# Mutations in a minibinder against a SnoaL-like protein

The surface covered by the binder spans a helix, several strands and neighboring loops of a SnoaL-like domain-containing protein from Bacteroidota. The 74-residue minibinder lay against it mainly through its third helix. All structures and outcomes below were computed and have not been checked by experiment.

Target sequence: MKTIKILLLGCMLLFTVQANAQDASAKLIKLMDEAATAWNKGDLDGYMALYSPKATMMMTTGRSGLASIRDLYVKYYFEDGKNKQDLNYTNYEVTMLGKDNALLTGVFILKANDKLKERKGTFSVIFTREKDGWKILHDHSG

Starting binder, the initial running best: SSSSSSSSSGGSSAELAKYRAIAQELMQELAEKIENGDDKISKKAFSLYMDLQSAIYNNEFEEAIRDARKFLAQ

Predicted starting complex, target first:
């Protein structure tokens, strides 16, 4: 009787942890898809809202801060205030690092158009929970 | 394992690793052009850099390597 109750409680705790991880995973994936939607409207500010003020990106020259991330996107991914290619994310995988941090990986696709070939690669981001929501703390594209 | 890199005898797996290494080296040369070039040079170098990154993802190297080498030889 007591042994069965202890086992049942342990199973309930494991089930709750897995359900919370699935809820957080779905939320982070939705944030990524909403960011891609903003990008596809030419709304770089809306896309950049996903980044923490403390965000960094690993670039070929090393780890760079938020201003450098924006400058990269403006110079190479935008022209005349518009995105040069439409962005899609796929193959999402999320690993919770406690309740307030997560690793999210996936594939980015910059769609082909009449001027540019399709471009794709893998990426990883660290999400952290901040006062005003989940934010990207670190970004690396392969 | 320990023999796989040298004893692959140039099979498709060893050839893909060789082309990936070439692509990565070209991407480093292009990164220098990205940092040091004027806008025309840096934007072209970045476009070729992205094409090599896609080549690594797709394991389809020939066109991207050829185009990068042509640009860097100028």
């Amino acid at each position: 009787m007591k042994t069965i109750k202890i086992l049942l409680l342990g199973c309930m705790l494991l089930f709750t942890v897995q359900a919370n991880a699935q809820d957080a995973s779905a939320k982070l994936i939705k944030l990524m898809d909403e960011a891609a939607t903003a990008w596809n409207k030419g709304d770089l500010d809306g896309y950049m809202a996903l980044y923490s003020p403390k965000a960094t990106m690993m670039m070929t020259t090393g780890r760079s801060g938020l201003a450098s991330i924006r400058d990269l996107y403006v110079k190479y991914y935008f022209e005349d205030g518009k995105n040069k290619q439409d962005l899609n994310y796929t193959n999402y995988e999320v690993t919770m690092l406690g309740k307030d941090n997560a690793l999210l990986t996936g594939v980015f696709i910059l769609k082909a158009n009449d001027k540019l070939k399709e471009r794709k690669g893998t990426f990883s981001v660290i999400f952290t929970r901040e006062k005003d929501g989940w934010k990207i703390l670190h970004d690396h594209s392969g | 394992s320990s023999s796989s890199s040298s004893s692959s005898s140039g099979g498709s797996s060893a050839e893909l690793a060789k082309y990936r290494a070439i692509a990565q080296e070209l991407m480093q040369e292009l990164a220098e052009k990205i940092e040091n070039g004027d806008d025309k040079i840096s934007k072209k170098a970045f476009s070729l850099y992205m094409d090599l990154q896609s080549a690594i993802y797709n394991n389809e190297f020939e066109e991207a390597i050829r185009d990068a080498r042509k640009f860097l030889a100028q």

Mutated positions always belong to the binder.

## 1. Positions 35 and 42

E35->S with S42->I was computed to be strongly unfavorable. E35 had rested against the target's T61, and S42 had hydrogen-bonded to its K75. Isoleucine cannot make that bond, but the mutant had no reliable bound structure, and neither mutation could be blamed individually.

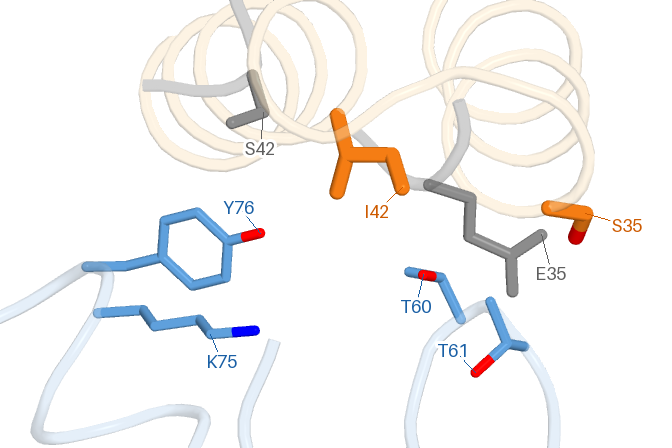
S42->I and E35->S near T60, T61, K75 and Y76, with old side chains gray, new ones orange and target residues blue. Dashes in these pictures mark polar contacts in a single prediction; the text goes by what most predictions agree on, which may be fewer bonds.

## 2. Positions 46 and 53

The mutant carrying F46->V and Q53->S was expected to be a much weaker binder. F46 had lain against the target's Y76 and Y77, and Q53 against its F108 and G142. Shortening both plausibly removed too much packing, although the mutant could not be placed with confidence.

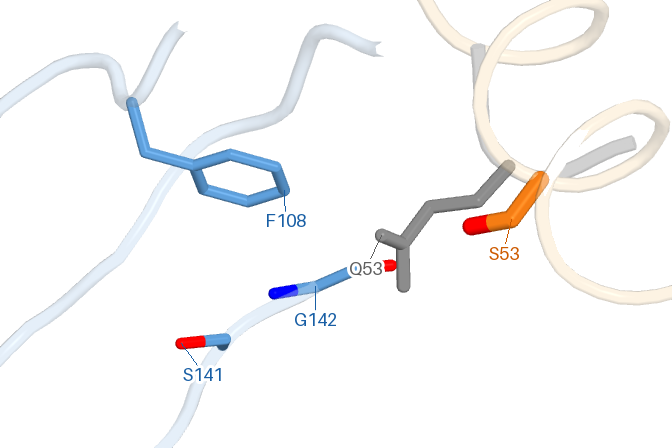
Q53->S beside target F108, S141 and G142.

## 3. Position 18

K18->E left predicted binding essentially unchanged. Neither side chain at this second-helix position kept contact with the target, which probably explains why charge reversal mattered little. K18 was retained.

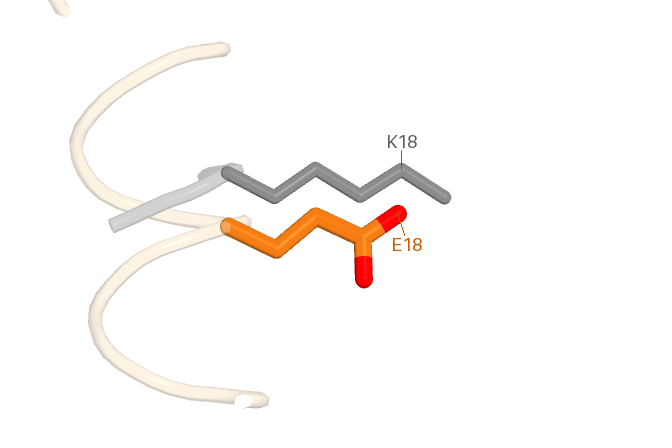
K18->E, with no target residue close enough to draw.

## 4. Positions 43 and 63

With K43->Y and E63->W, predicted binding was reduced. Y43 kept the lysine's contact with target Y76 and added K75, while W63, in the fourth helix, lost the glutamate's faint contact with target K117. These changes did not clearly explain the decline.

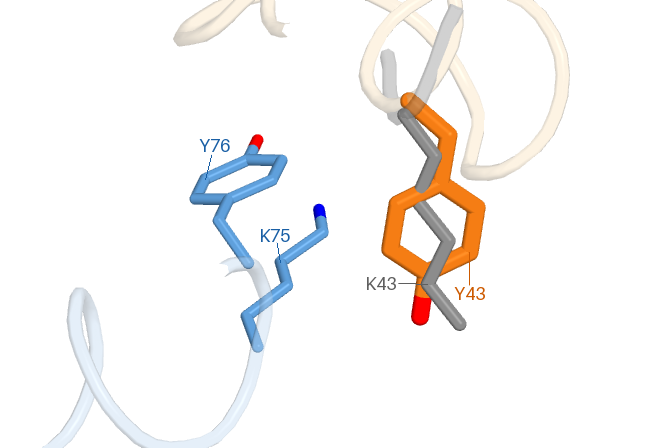
K43->Y beside target K75 and Y76.

## 5. Positions 39 and 57

D39->S together with Y57->N sharply reduced predicted binding. D39 had formed a salt bridge with target K75, and Y57 had covered target V107, K120 and T122. Removing the charge and the ring may have loosened both ends of the third helix, but no dependable complex emerged.

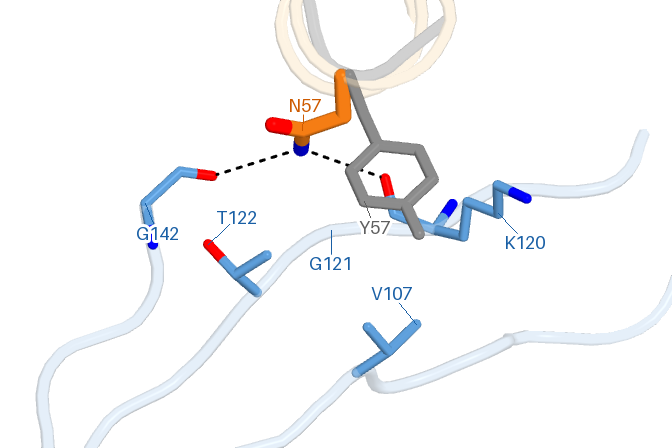
Y57->N near target V107, K120 and T122.

## 6. Position 46

F46->A alone was computed to be unfavorable. Alanine still touched target Y76 but no longer Y77, and the binder's M50 lost target F108. The phenyl ring thus appeared to fill space against the tyrosines and help seat the helix.

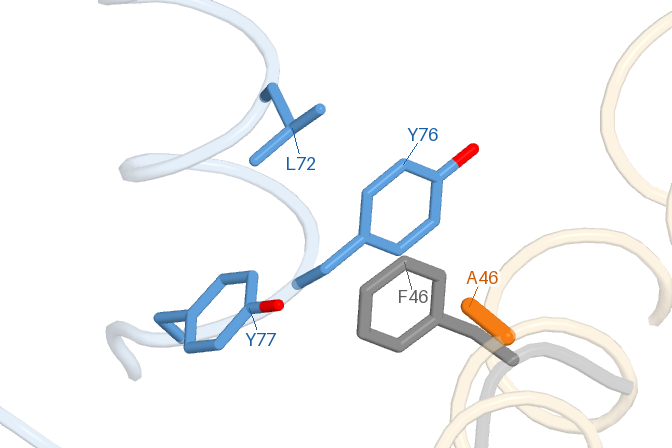
F46->A facing target L72, Y76 and Y77.

## 7. Position 54

S54->T improved predicted binding and became the running best. Threonine preserved the serine's hydrogen bond to the backbone of target K120 and also pressed against target R119. Its extra methyl group probably added packing without sacrificing the hydroxyl.

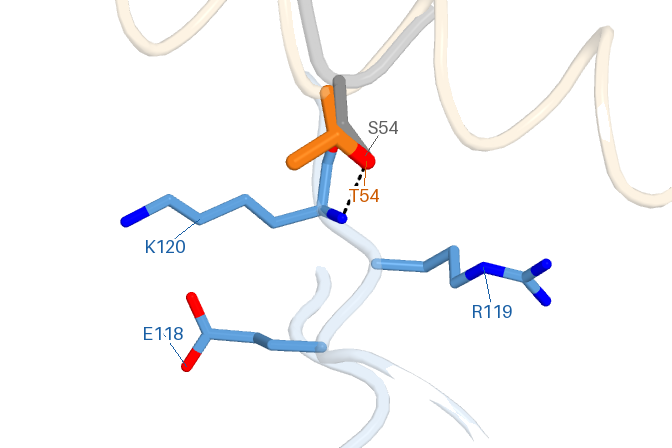
S54->T beside target E118, R119 and K120.

## 8. Positions 24 and 50

The Q24->E, M50->L mutant was expected to be a stronger binder, and both mutations were carried forward. Position 24 remained out of contact. L50 kept target R119 and exchanged F108 for Y77, while the binder's F46 gained target L72. A better fit of branched leucine was the likelier cause, although it was not tested alone.

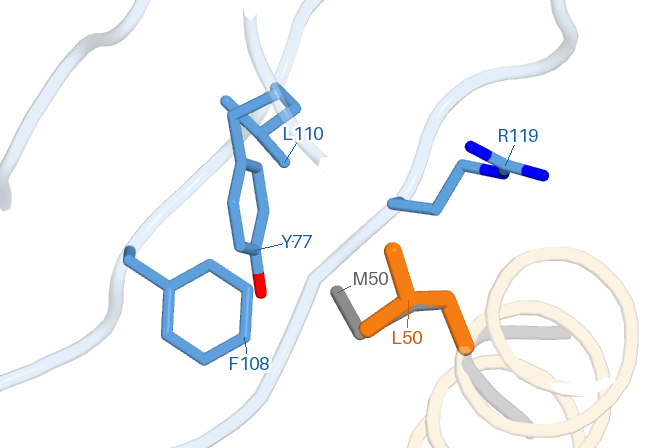
M50->L among target Y77, F108, L110 and R119.

## 9. Positions 39 and 47

Predicted binding fell with D39->N and S47->T. Neutral N39 only grazed target K75, giving up the salt bridge, and T47 lost the serine's hydrogen bonds to target R119. The binder's F46 also left target L72. Either polar loss could have been responsible.

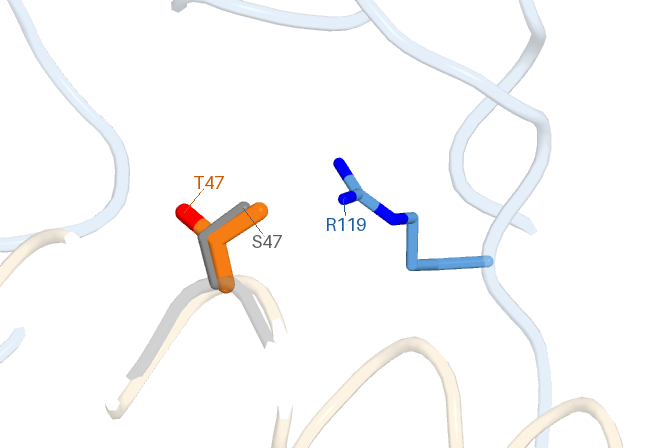
S47->T beside target R119.

## 10. Position 57

Y57->W was computed to be highly unfavorable. Tryptophan still met target V107, K120 and T122 but lost G121, which the tyrosine had touched in the running best. At the helix's other end, F46 lost target L72. The larger ring may have shifted the binder, though these losses seemed small for such a decline.

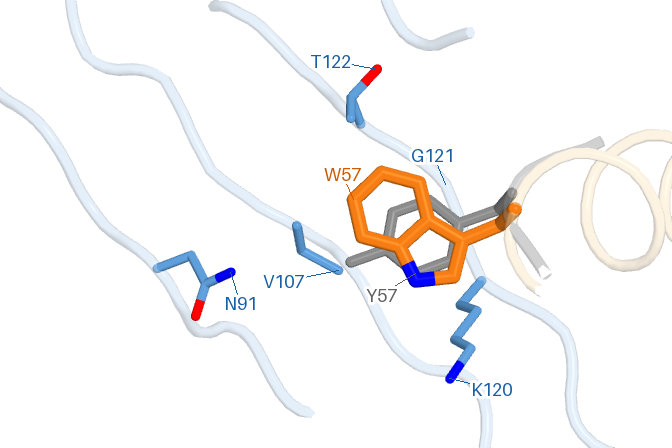
Y57->W near target V107, K120, G121 and T122.

## 11. Positions 46 and 50

Combining F46->Y and L50->F gave a mutant expected to be a far weaker binder. Y46 added a hydrogen bond to target Y77, and F50 reached target F108 and L110, but the binder's S47 lost its backbone hydrogen bond with target R119. The added bulk may have crowded the interface despite the new contacts.

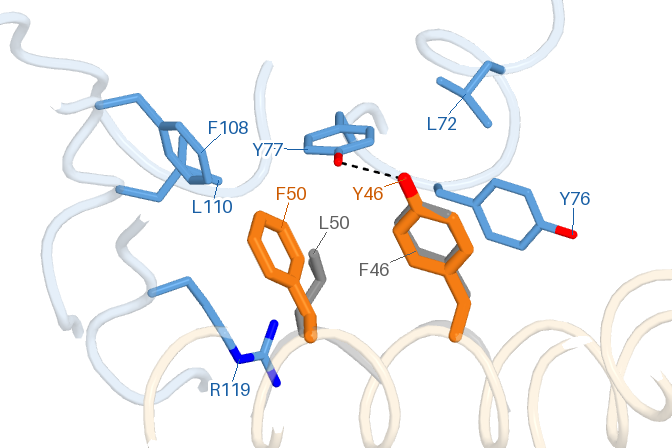
F46->Y and L50->F among target L72, Y76, Y77, F108, L110 and R119.

## 12. Positions 35 and 49

E35->D with Y49->R was computed to be favorable, and this mutant became the running best. D35 kept target T61 and gained a hydrogen bond to T60, which R49, like the tyrosine, only brushed. The binder's L50 and Q53 both regained target F108, while Y57 lost G121. The shorter acid may have suited the threonine loop, but its contribution was not isolated.

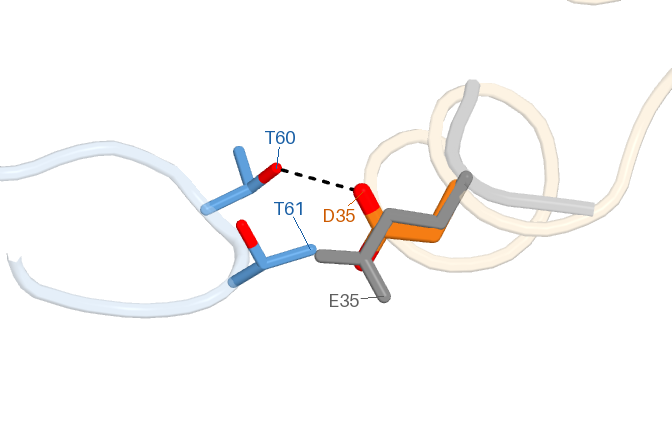
E35->D beside target T60 and T61.

## 13. Position 58

After N58->D, predicted binding was about the same, and N58 was kept. Asparagine had scarcely reached target K120. Aspartate formed a salt bridge with it but also approached negatively charged target E118, so attraction and repulsion may have canceled. Meanwhile, the binder's T54 gained packing against K120 and L50 lost F108.

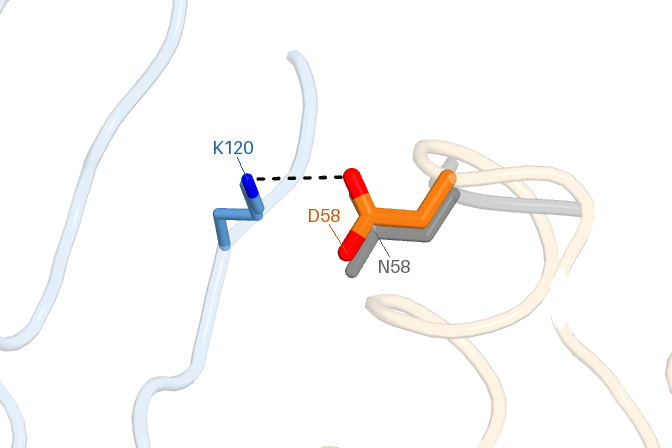
N58->D beside target K120.

## 14. Positions 46 and 53

F46->S paired with Q53->R reduced predicted binding. S46 kept target Y76 but lost L72 and Y77. R53 traded packing against target F108 and G121 for hydrogen bonds to the backbone of T122 and S141. Given the alanine result, losing the ring could have sufficed, leaving the arginine's effect uncertain.

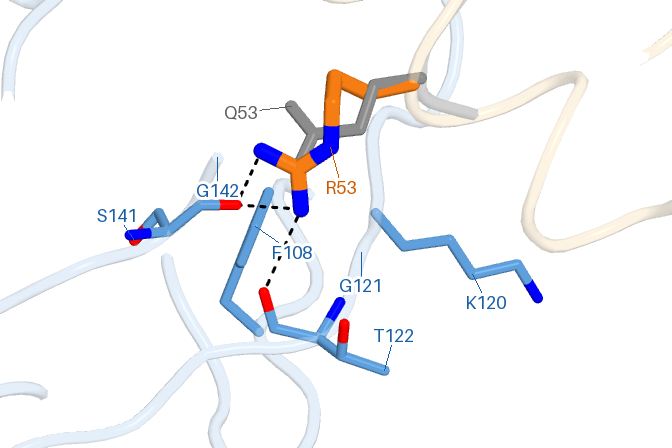
Q53->R near target F108, G121, T122, S141 and G142.

## 15. Positions 47 and 63

The S47->Y, E63->N mutant was expected to be a weaker binder. Y47 hydrogen-bonded to target K84 and leaned on R119, but lost the serine's hydrogen bonds to that arginine. N63 gave up the salt bridge that E63 by then made with target K117. The new contacts apparently did not compensate.

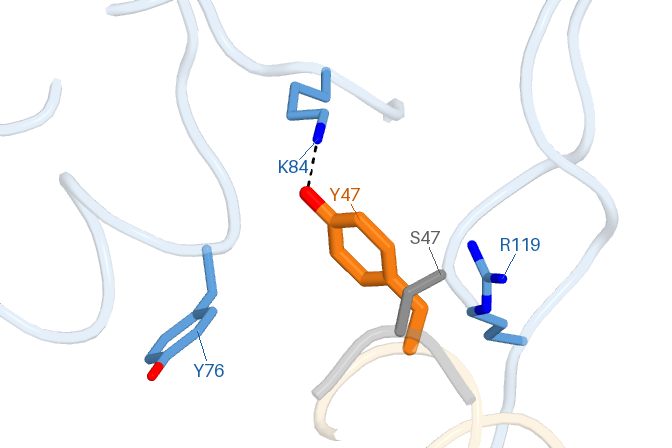
S47->Y near target Y76, K84 and R119.

## 16. Positions 49 and 54

R49->T and T54->E greatly reduced predicted binding. Position 49 remained marginal to target T60. E54 formed a salt bridge with target R119 but lost the hydrogen bond to the K120 backbone. Elsewhere, D35 lost its bond to target T60, S47 its backbone bond with R119, and L50 its contact with Y77. This suggested a shifted binder, though neither mutation was tested separately.

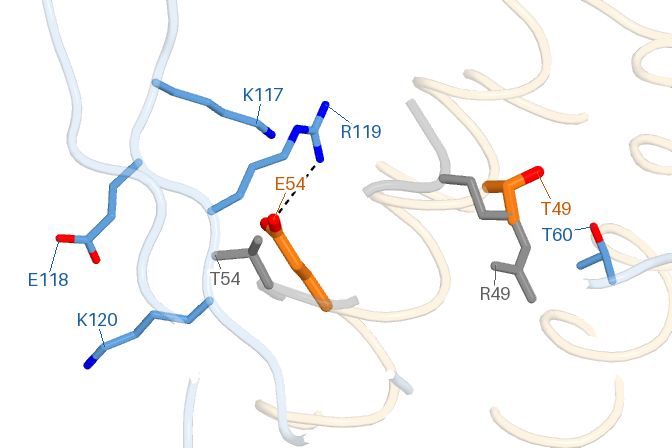
T54->E and R49->T near target T60, R119 and K120.

## What the predictions favored

The best design was mutant 12, which carried Q24->E, E35->D, Y49->R, M50->L and S54->T. It had a confidently modelled interface and was expected to be a much stronger binder than the starting design.

Final sequence: SSSSSSSSSGGSSAELAKYRAIAEELMQELAEKIDNGDDKISKKAFSLRLDLQTAIYNNEFEEAIRDARKFLAQ

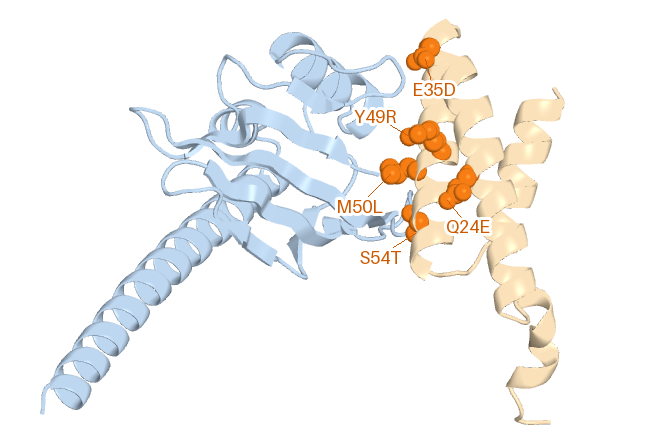
The final complex, with the target pale blue, the binder pale orange and side chains that differ from the start as orange spheres.

The predictions favored closely fitted packing along the binder's third helix: phenylalanine at 46 against target L72, Y76 and Y77, leucine at 50 against Y77, F108 and R119, and tyrosine at 57 over V107, K120 and T122. Threonine at 54 combined packing with a bond to the target backbone.

On evidence from paired mutations, they also favored serines at 42 and 47 for hydrogen bonds to target K75 and R119, glutamine at 53 against F108, and aspartates at 35 and 39 facing T60 and K75. The binder's E63 and D51 paired with target K117, and D51 also with R119, although D51 was never varied.

The changes to avoid were shrinking position 46, enlarging 57, and adding bulk at 46 and 50 together. New salt bridges did not improve predicted binding when they came with nearby repulsion or the loss of existing hydrogen bonds.